# Building a Binder Against 8-oxo-dGTP Diphosphatase

The target is 8-oxo-dGTP diphosphatase from Pseudomonadota.

Target sequence: MMRRERYQLSVAVFVVLRRDDEICLIRRANTGWMDGFYSLPAGGLENGETQLSAAAREANEETGVTINTEQLKLGHSMHVKTEDRSWMGPLLSLF

Starting binder sequence: QDYKEFDPRDSSEDFAFARKRANKSKPRKRVRVKFVLNGNPMEIEAELTKLQLKILKKMIKEMIKKAEDDDDEEELVEQIASLIALLLVL

This is the structural model for those sequences.
């Protein structure tokens, strides 16, 4: 019995941690491009994870903040396509 | 020295809170942006305001001008995705 192979894509979750009217950002270093540039906490979806669990994990790894995933809301999303690959980029917000 | 190794679990001051400007809610439009970056055809789909789209296009042009031969595709995608994500929350 053969299973159909499906096109596989990557998911990178982005986490929006809010404090009043401020948003938590991570300073980039050693990237070689726009060093000192700030970006949202983010990382790739790993085997066995949902978008919410990945967002909580990445936030904890990068900022030390522990998130109750029930407080995360799925917000904006983006799709970035190259010739051979696709990437989905959901944003998950803690209000 | 301009380069440092980043350890995301380091509790140093590698993160900050940025003040978000008070923004009026502006209508967003579904956009599809196509371009070539360092020989890689790319297509972006997102919902952006007119201002966000204008900023995104400007920054893509800057990235195209500054792309180096040794930047790989995945690294470029990560940079673009991070930019878009930041624009989406501003």
């Amino acid at each position: 019995m053969m299973r159909r192979e499906r096109y596989q894509l990557s998911v990178a979750v982005f986490v929006v941690l809010r404090r009043d009217d401020e948003i938590c950002l991570i300073r980039r270093a050693n990237t070689g491009w726009m060093d000192g540039f700030y970006s949202l906490p983010a990382g790739g979806l790993e085997n066995g994870e949902t978008q919410l669990s990945a967002a909580a994990r990445e936030a904890n790894e990068e900022t030390g903040v522990t998130i109750n995933t029930e407080q995360l809301k799925l917000g904006h999303s983006m799709h970035v396509k190259t010739e051979d690959r696709s990437w989905m980029g959901p944003l998950l917000s803690l209000f | 020295q301009d380069y440092k190794e980043f350890d995301p679990r380091d509790s140093s001051e590698d993160f900050a809170f940025a003040r978000k400007r008070a923004n009026k809610s502006k209508p967003r439009k579904r956009v599809r942006v196509k371009f070539v970056l360092n020989g890689n055809p790319m297509e972006i789909e997102a919902e952006l305001t007119k201002l966000q789209l204008k900023i995104l296009k400007k920054m893509i042009k800057e990235m195209i001008k500054k792309a180096e031969d040794d930047d790989d595709e995945e690294e470029l995608v990560e940079q673009i995705a991070s930019l878009i994500a930041l624009l989406l929350v501003l």

Everything below, structures and changes in binding alike, was computed rather than measured.

## The loop after strand 1 and the end of helix 2

The first round put alanine in place of Pro8 and isoleucine in place of Lys20, both in binder loops. Set against the template, the double variant was predicted to bind indistinguishably, so the template stayed as it was. Pro8 had no steady contact with the target, and neither did its replacement. Lys20 sat near the target's Arg18, a like charge, while its backbone hydrogen-bonded with the backbone of target Asp21. Isoleucine kept that backbone bond and packed against target Ile23. Giving up the lysine probably cost little because its charge had no partner there.

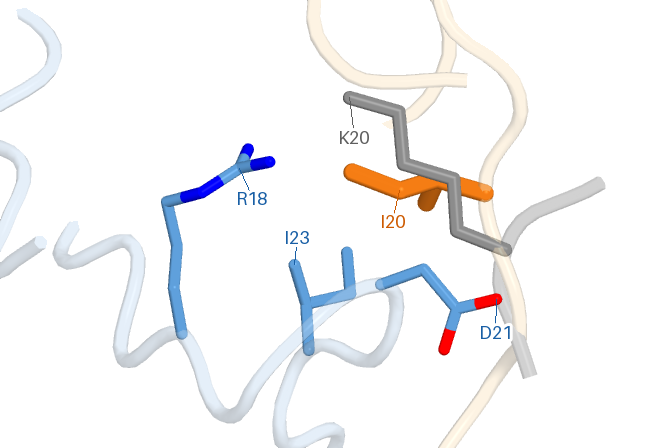
Close-up of isoleucine in place of binder Lys20, with target residues Arg18, Asp21 and Ile23; the old side chain is gray, the new one orange and the target's residues blue. These views use one predicted model apiece and draw its polar contacts as dashes; only those that persist from model to model count as bonds in the text.

The next round combined valine in place of Asp14, in the loop leading into strand 1, with isoleucine in place of Ala85 on helix 2. Together they were predicted to yield a much looser binder, and neither was kept. In the template, Asp14 paired backbone to backbone with target Arg27, and Ala85 rested against target Phe14. The model could not place the variant reliably on the target, so its new contacts cannot be read, and nothing shows which mutation did the harm.

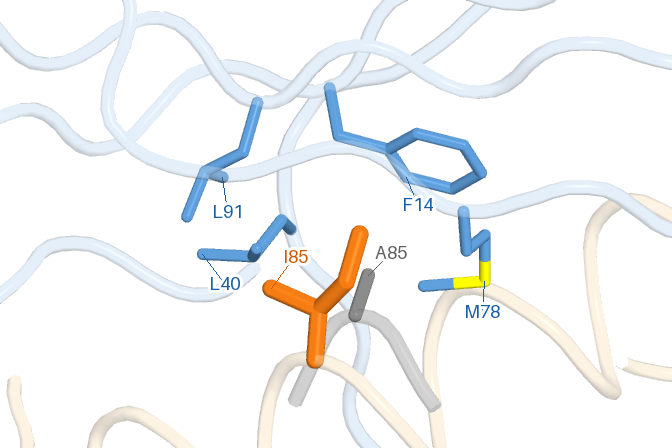
Close-up of isoleucine in place of binder Ala85, with target residues Phe14, Leu40, Met78 and Leu91.

## Charged residues on the binder's strands

This round placed glycine at Arg19, near the end of strand 1, and aspartate at both Glu43 and Glu45 on strand 3. The predicted effect of the three together was weaker binding, and the template was retained. Arg19 had formed a salt bridge with target Asp21; glycine, with no side chain, left only a faint contact there. Both aspartates kept the backbone hydrogen bonds that the glutamates had made, residue 43 with target Lys81 and residue 45 with target His79. The lost salt bridge is therefore a plausible cause, though the mutations were not tested separately.

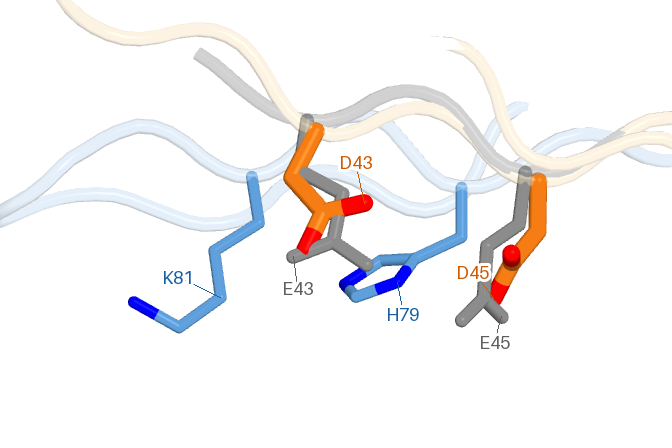
Close-up of aspartate in place of binder Glu43 and Glu45, with target residues His79 and Lys81.

Next came tyrosine in place of Glu43 on strand 3, along with isoleucine in place of Val89 near the end of helix 2. The short version: much worse predicted binding, and no change to the template. Glu43 had offered its backbone to target Lys81, and Val89 had nestled among target Val16, Ile23 and Leu40. Again the model gave no trustworthy placement, so the contacts cannot explain the predicted loss or divide it between the two positions.

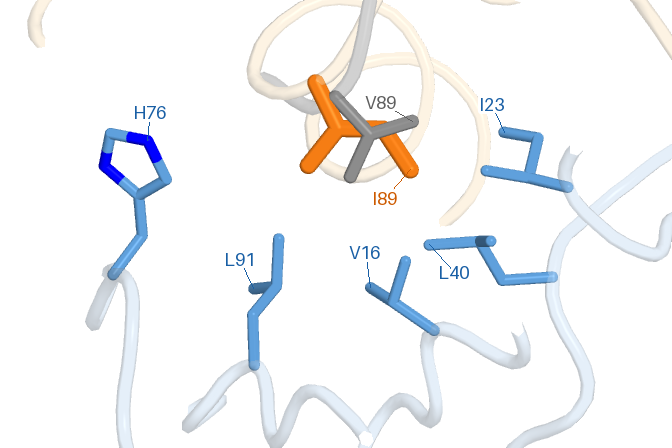
Close-up of isoleucine in place of binder Val89, with target residues Val16, Ile23, Leu40, His76 and Leu91.

## The outer face of strand 1

Three mutations came together here: leucine in place of Phe17 on strand 1, and alanine in place of Pro41 and tyrosine in place of Ile44 on strand 3. Measured against the template, this variant was predicted to be far inferior, and it was dropped. Phe17 had covered target Arg19, Glu22, Ile23 and Cys24; leucine held none of them steadily. Ala41 kept only a weak touch where Pro41 had packed on target Glu83, while Tyr44 gained contact with target Val80. The whole binder shifted, and the backbone bonds from Asp14 and Ala16 to target Arg27 and Leu25 disappeared. Leucine's smaller, non-aromatic side chain may have held this surface less well, but the other two changes could have contributed.

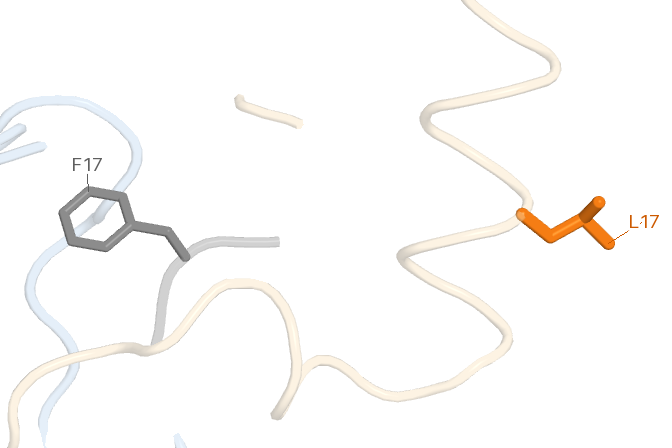
Close-up of leucine in place of binder Phe17, with the old binder laid onto the new pose and no target residue close enough to be drawn.

The same stretch was then given tryptophan in place of Phe17, arginine in place of Ala18 and isoleucine in place of Lys20. Applied together, they were predicted to yield a tighter binder, and all three were carried into the template. Trp17 kept all of Phe17's contacts and added target Leu17 and Arg18. Arg18 of the binder preserved the strand's backbone bond to target Ile23 and the packing on Leu25, and also packed on and hydrogen-bonded to target Tyr38. Ile20 again kept its bond to Asp21 and packed on Ile23. The larger aromatic surface and the new polar contact probably helped, in shares that cannot be separated.

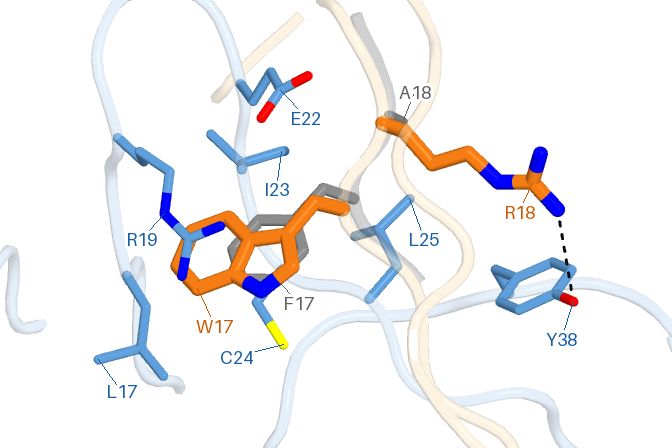
Close-up of tryptophan in place of binder Phe17 and arginine in place of binder Ala18, with target residues Leu17, Arg19, Glu22, Ile23, Cys24, Leu25 and Tyr38.

## Helix 2 across the target's sheet

This round joined glutamate in place of Arg19 on strand 1, alanine in place of Met42 on strand 3 and phenylalanine in place of Ser82 on helix 2. The predicted effect was much weaker binding, so the template did not change. Glu19 barely met target Asp21 and Glu22, both of its own charge, and that repulsion is a reasonable suspect. Ala42 also lost most of Met42's grip on target Thr82. Phe82 did gain packing on target Phe14, Arg28 and Ala42, but this did not rescue the combination.

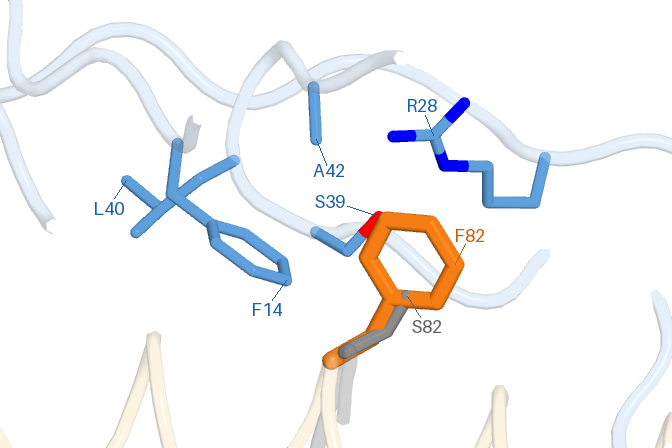
Close-up of phenylalanine in place of binder Ser82, with target residues Phe14, Arg28, Ser39, Leu40 and Ala42.

Helix 2 next received methionine in place of Ala81 and valine in place of Ile84. The short version: better predicted binding, and both mutations joined the template. Ala81 had touched only target Phe14; Met81 reached Ala12, Phe14, Met78, Val80 and Trp87. Val84 still packed on Met78, as Ile84 had. Elsewhere, binder Gln79 gained a hydrogen bond to target Trp33. Met81's longer nonpolar side chain offers the simplest explanation, though the two changes were made together.

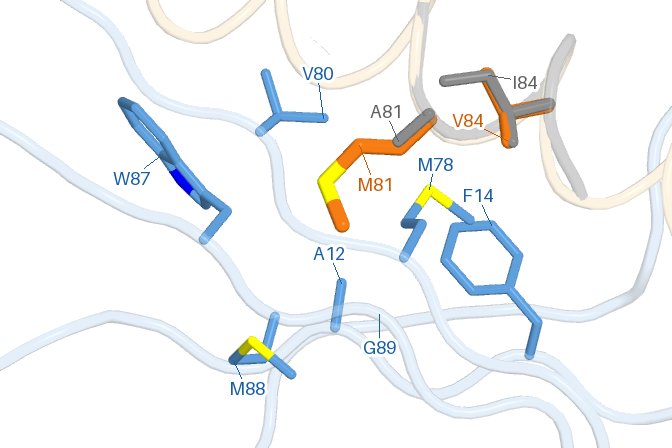
Close-up of methionine in place of binder Ala81 and valine in place of binder Ile84, with target residues Ala12, Phe14, Met78, Val80, Trp87, Met88 and Gly89.

The helix was then altered again, with methionine in place of Ile80, isoleucine in place of Met81 and methionine in place of Val84. Against the template, this triple variant was predicted to be far inferior, and it was set aside. Ile81 kept most of Met81's neighbors but lost target Ala12. Met80 lost Ile80's slight touch on Val80, and Met84 still packed on Met78. Glu73 and Val77 also gave up their packing on target Thr82 and Val80. These modest losses do not fully explain so large a predicted drop.

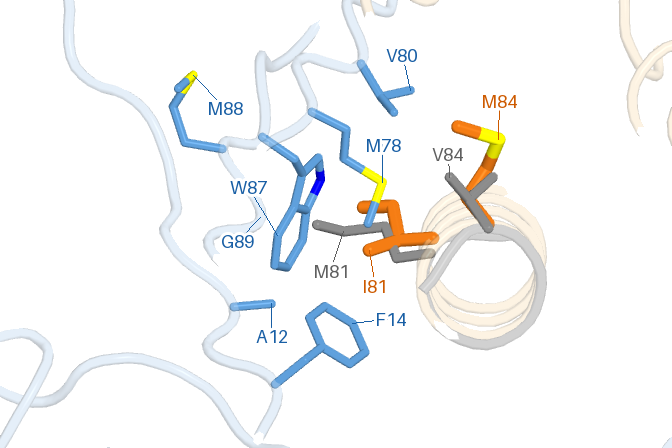
Close-up of isoleucine in place of binder Met81 and methionine in place of binder Val84, with target residues Ala12, Phe14, Met78, Val80, Trp87, Met88 and Gly89.

## The N-terminal loop and its neighbors

The following round had tryptophan in place of Tyr3, in the N-terminal loop, and isoleucine in place of Phe15, at the start of strand 1. The pair was predicted to yield a binder equivalent to the template, which stood. Trp3 packed on target Arg18 instead of Arg19. Ile15 kept Thr63 but lost Cys24 and Ile26, consistent with its smaller size; why this carried no visible penalty is unclear.

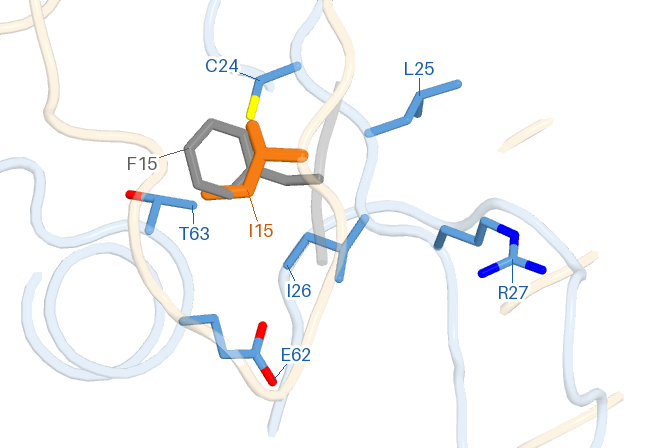
Close-up of isoleucine in place of binder Phe15, with target residues Cys24, Leu25, Ile26, Arg27, Glu62 and Thr63.

Glutamate in place of Tyr3 was then paired with valine in place of Ala16 on strand 1. The predicted effect was binding neither stronger nor weaker, and the template was kept. Glu3 lost the packing on target Arg19, though the backbone of binder Arg9 gained a hydrogen bond to that residue. Val16 preserved the backbone bond to target Leu25 and added contact with Tyr38. These gains may have offset the loss.

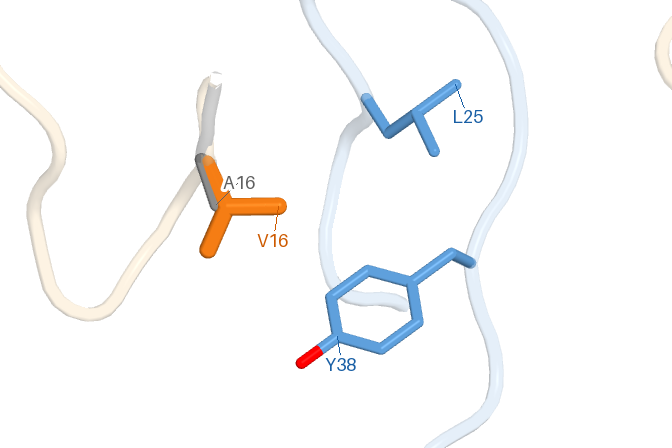
Close-up of valine in place of binder Ala16, with target residues Leu25 and Tyr38.

Tryptophan in place of Tyr3 returned with two helix 2 mutations, aspartate in place of Glu74 and methionine in place of Leu88. The short version: no predicted change, and the template remained. Trp3 now covered target Leu17, Arg18, Val65 and Leu94. Asp74 kept the salt bridge to target Arg85, and Met88 kept Leu88's packing on His76 and Leu91. However, Trp17 lost target Arg18 and Phe15 lost Cys24, so Trp3's new contacts may have partly replaced existing ones.

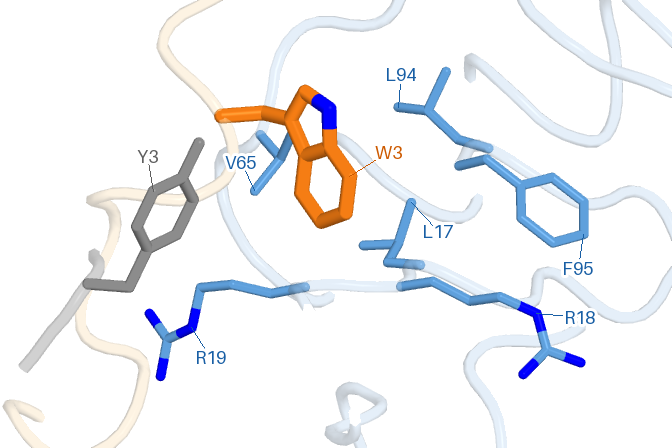
Close-up of tryptophan in place of binder Tyr3, with the old binder laid onto the new pose and target residues Leu17, Arg18, Arg19, Val65, Leu94 and Phe95.

Another trio combined tryptophan in place of Tyr3, glutamate in place of Asp14 and isoleucine in place of Val77 on helix 2. Beside the template, its predicted binding was indistinguishable, and nothing was carried forward. Trp3 made the same four contacts, again while Trp17 lost Arg18 and Phe15 lost Cys24. Glu14 kept the backbone bond to target Arg27. Ile77 stayed on Trp87 but exchanged Val80 for Thr82. Gains and losses seem to have roughly balanced.

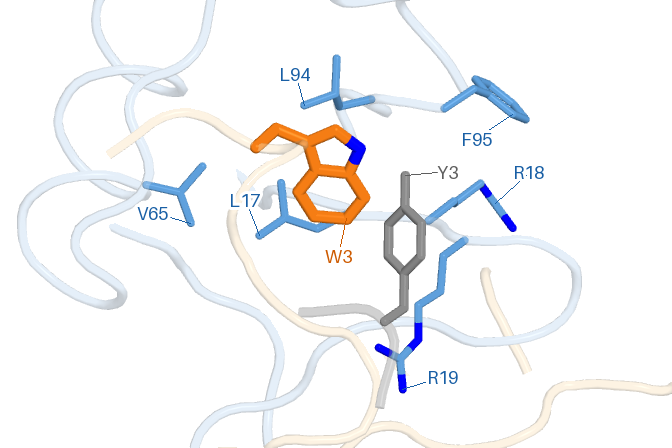
Close-up of tryptophan in place of binder Tyr3, with the old binder laid onto the new pose and target residues Leu17, Arg18, Arg19, Val65, Leu94 and Phe95.

## Loop residues and the helix 2 core

Lysine in place of Arg9 and glutamate in place of Ser11 changed two loop residues. They were predicted to yield a binder equivalent to the template, which was left alone. Neither original residue had a steady target contact. Lys9 only brushed target Arg19, and Glu11 touched nothing, which fits the lack of effect.

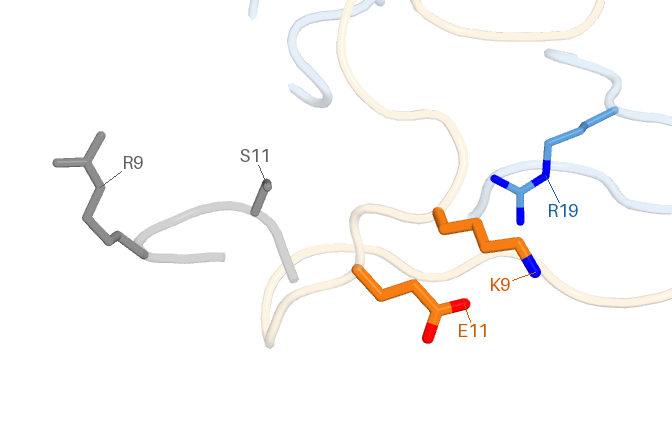
Close-up of lysine in place of binder Arg9 and glutamate in place of binder Ser11, with the old binder laid onto the new pose and target residue Arg19.

On helix 2, valine in place of Ile80, glutamate in place of Met81 and tyrosine in place of Ala85 were tried together. The predicted effect was weaker binding, and the template was preserved. Glu81 kept Phe14 and Met78 but lost Ala12, Val80 and Trp87; a charged side chain suits such a largely nonpolar patch poorly. Tyr85 gained packing on His76, Met78, Gly89 and Leu91, and its side chain hydrogen-bonded to the backbone of Met78 and Gly89. Even so, the combination fell short, and binder Arg28 lost its hydrogen bond to target His76.

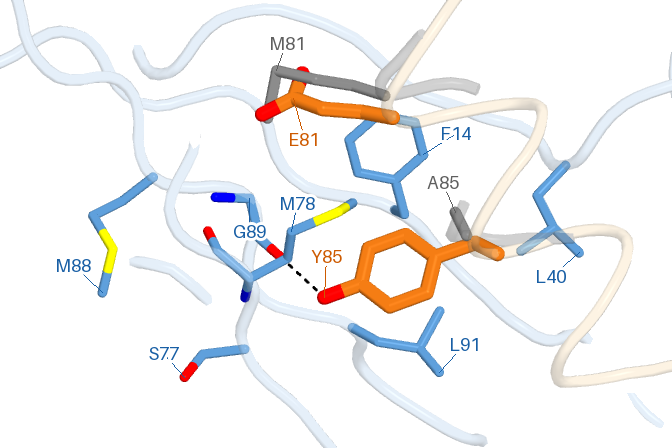
Close-up of glutamate in place of binder Met81 and tyrosine in place of binder Ala85, with target residues Phe14, Leu40, Ser77, Met78, Met88, Gly89 and Leu91.

Tryptophan in place of Tyr3 was tried once more, beside lysine in place of Arg9 and glycine in place of Ser12, all in loops. The short version: no predicted change, and the template held. Trp3 added target Phe95 to Leu17, Arg18, Val65 and Leu94, but Trp17 again lost Arg18. Positions 9 and 12 had no steady contact before or after. Once more, the new packing may have been offset by the old packing it displaced.

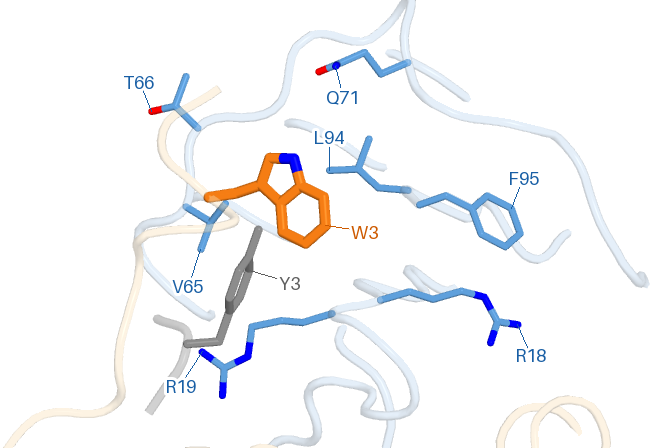
Close-up of tryptophan in place of binder Tyr3, with the old binder laid onto the new pose and target residues Arg18, Arg19, Val65, Thr66, Gln71, Leu94 and Phe95.

## The complete interface

The best design carried five changes from the start: Trp17, Arg18, Ile20, Met81 and Val84. It was predicted to bind better than the starting binder.

Final binder sequence: QDYKEFDPRDSSEDFAWRRIRANKSKPRKRVRVKFVLNGNPMEIEAELTKLQLKILKKMIKEMIKKAEDDDDEEELVEQIMSLVALLLVL

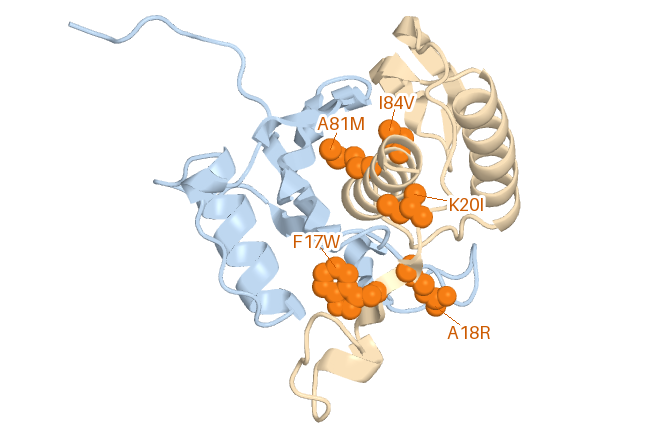
The whole final complex, with the target pale blue, the binder pale orange and the side chains that differ from the start shown as orange spheres.

## What this target wants from a binder

The predictions favor a binder whose strand 1 pairs with the target's backbone from Asp21 to Arg27, and whose strand 3 pairs with His79 and Lys81. At position 17, they favor a broad aromatic side chain, with tryptophan in the best design; the leucine combination did poorly. Arginine at 18 can reach Tyr38, and arginine at 19 can meet the acidic Asp21. Glycine or glutamate at 19 appeared only in combinations predicted to bind less well. At 20, isoleucine was tolerated and lysine's charge seemed unnecessary.

On helix 2, position 81 favors a long, flexible, nonpolar side chain such as methionine over the patch formed by Ala12, Phe14, Met78, Val80 and Trp87. Glutamate there is best avoided, and isoleucine also came with a predicted loss, though neither was tested alone. Valine at 84 and alanine at 85 belong to the best design, but their separate value is unresolved.

The loop positions 3, 9, 11 and 12 look permissive. Tryptophan at 3 repeatedly gained contacts without a predicted improvement, a reminder that more contacts do not guarantee better predicted binding.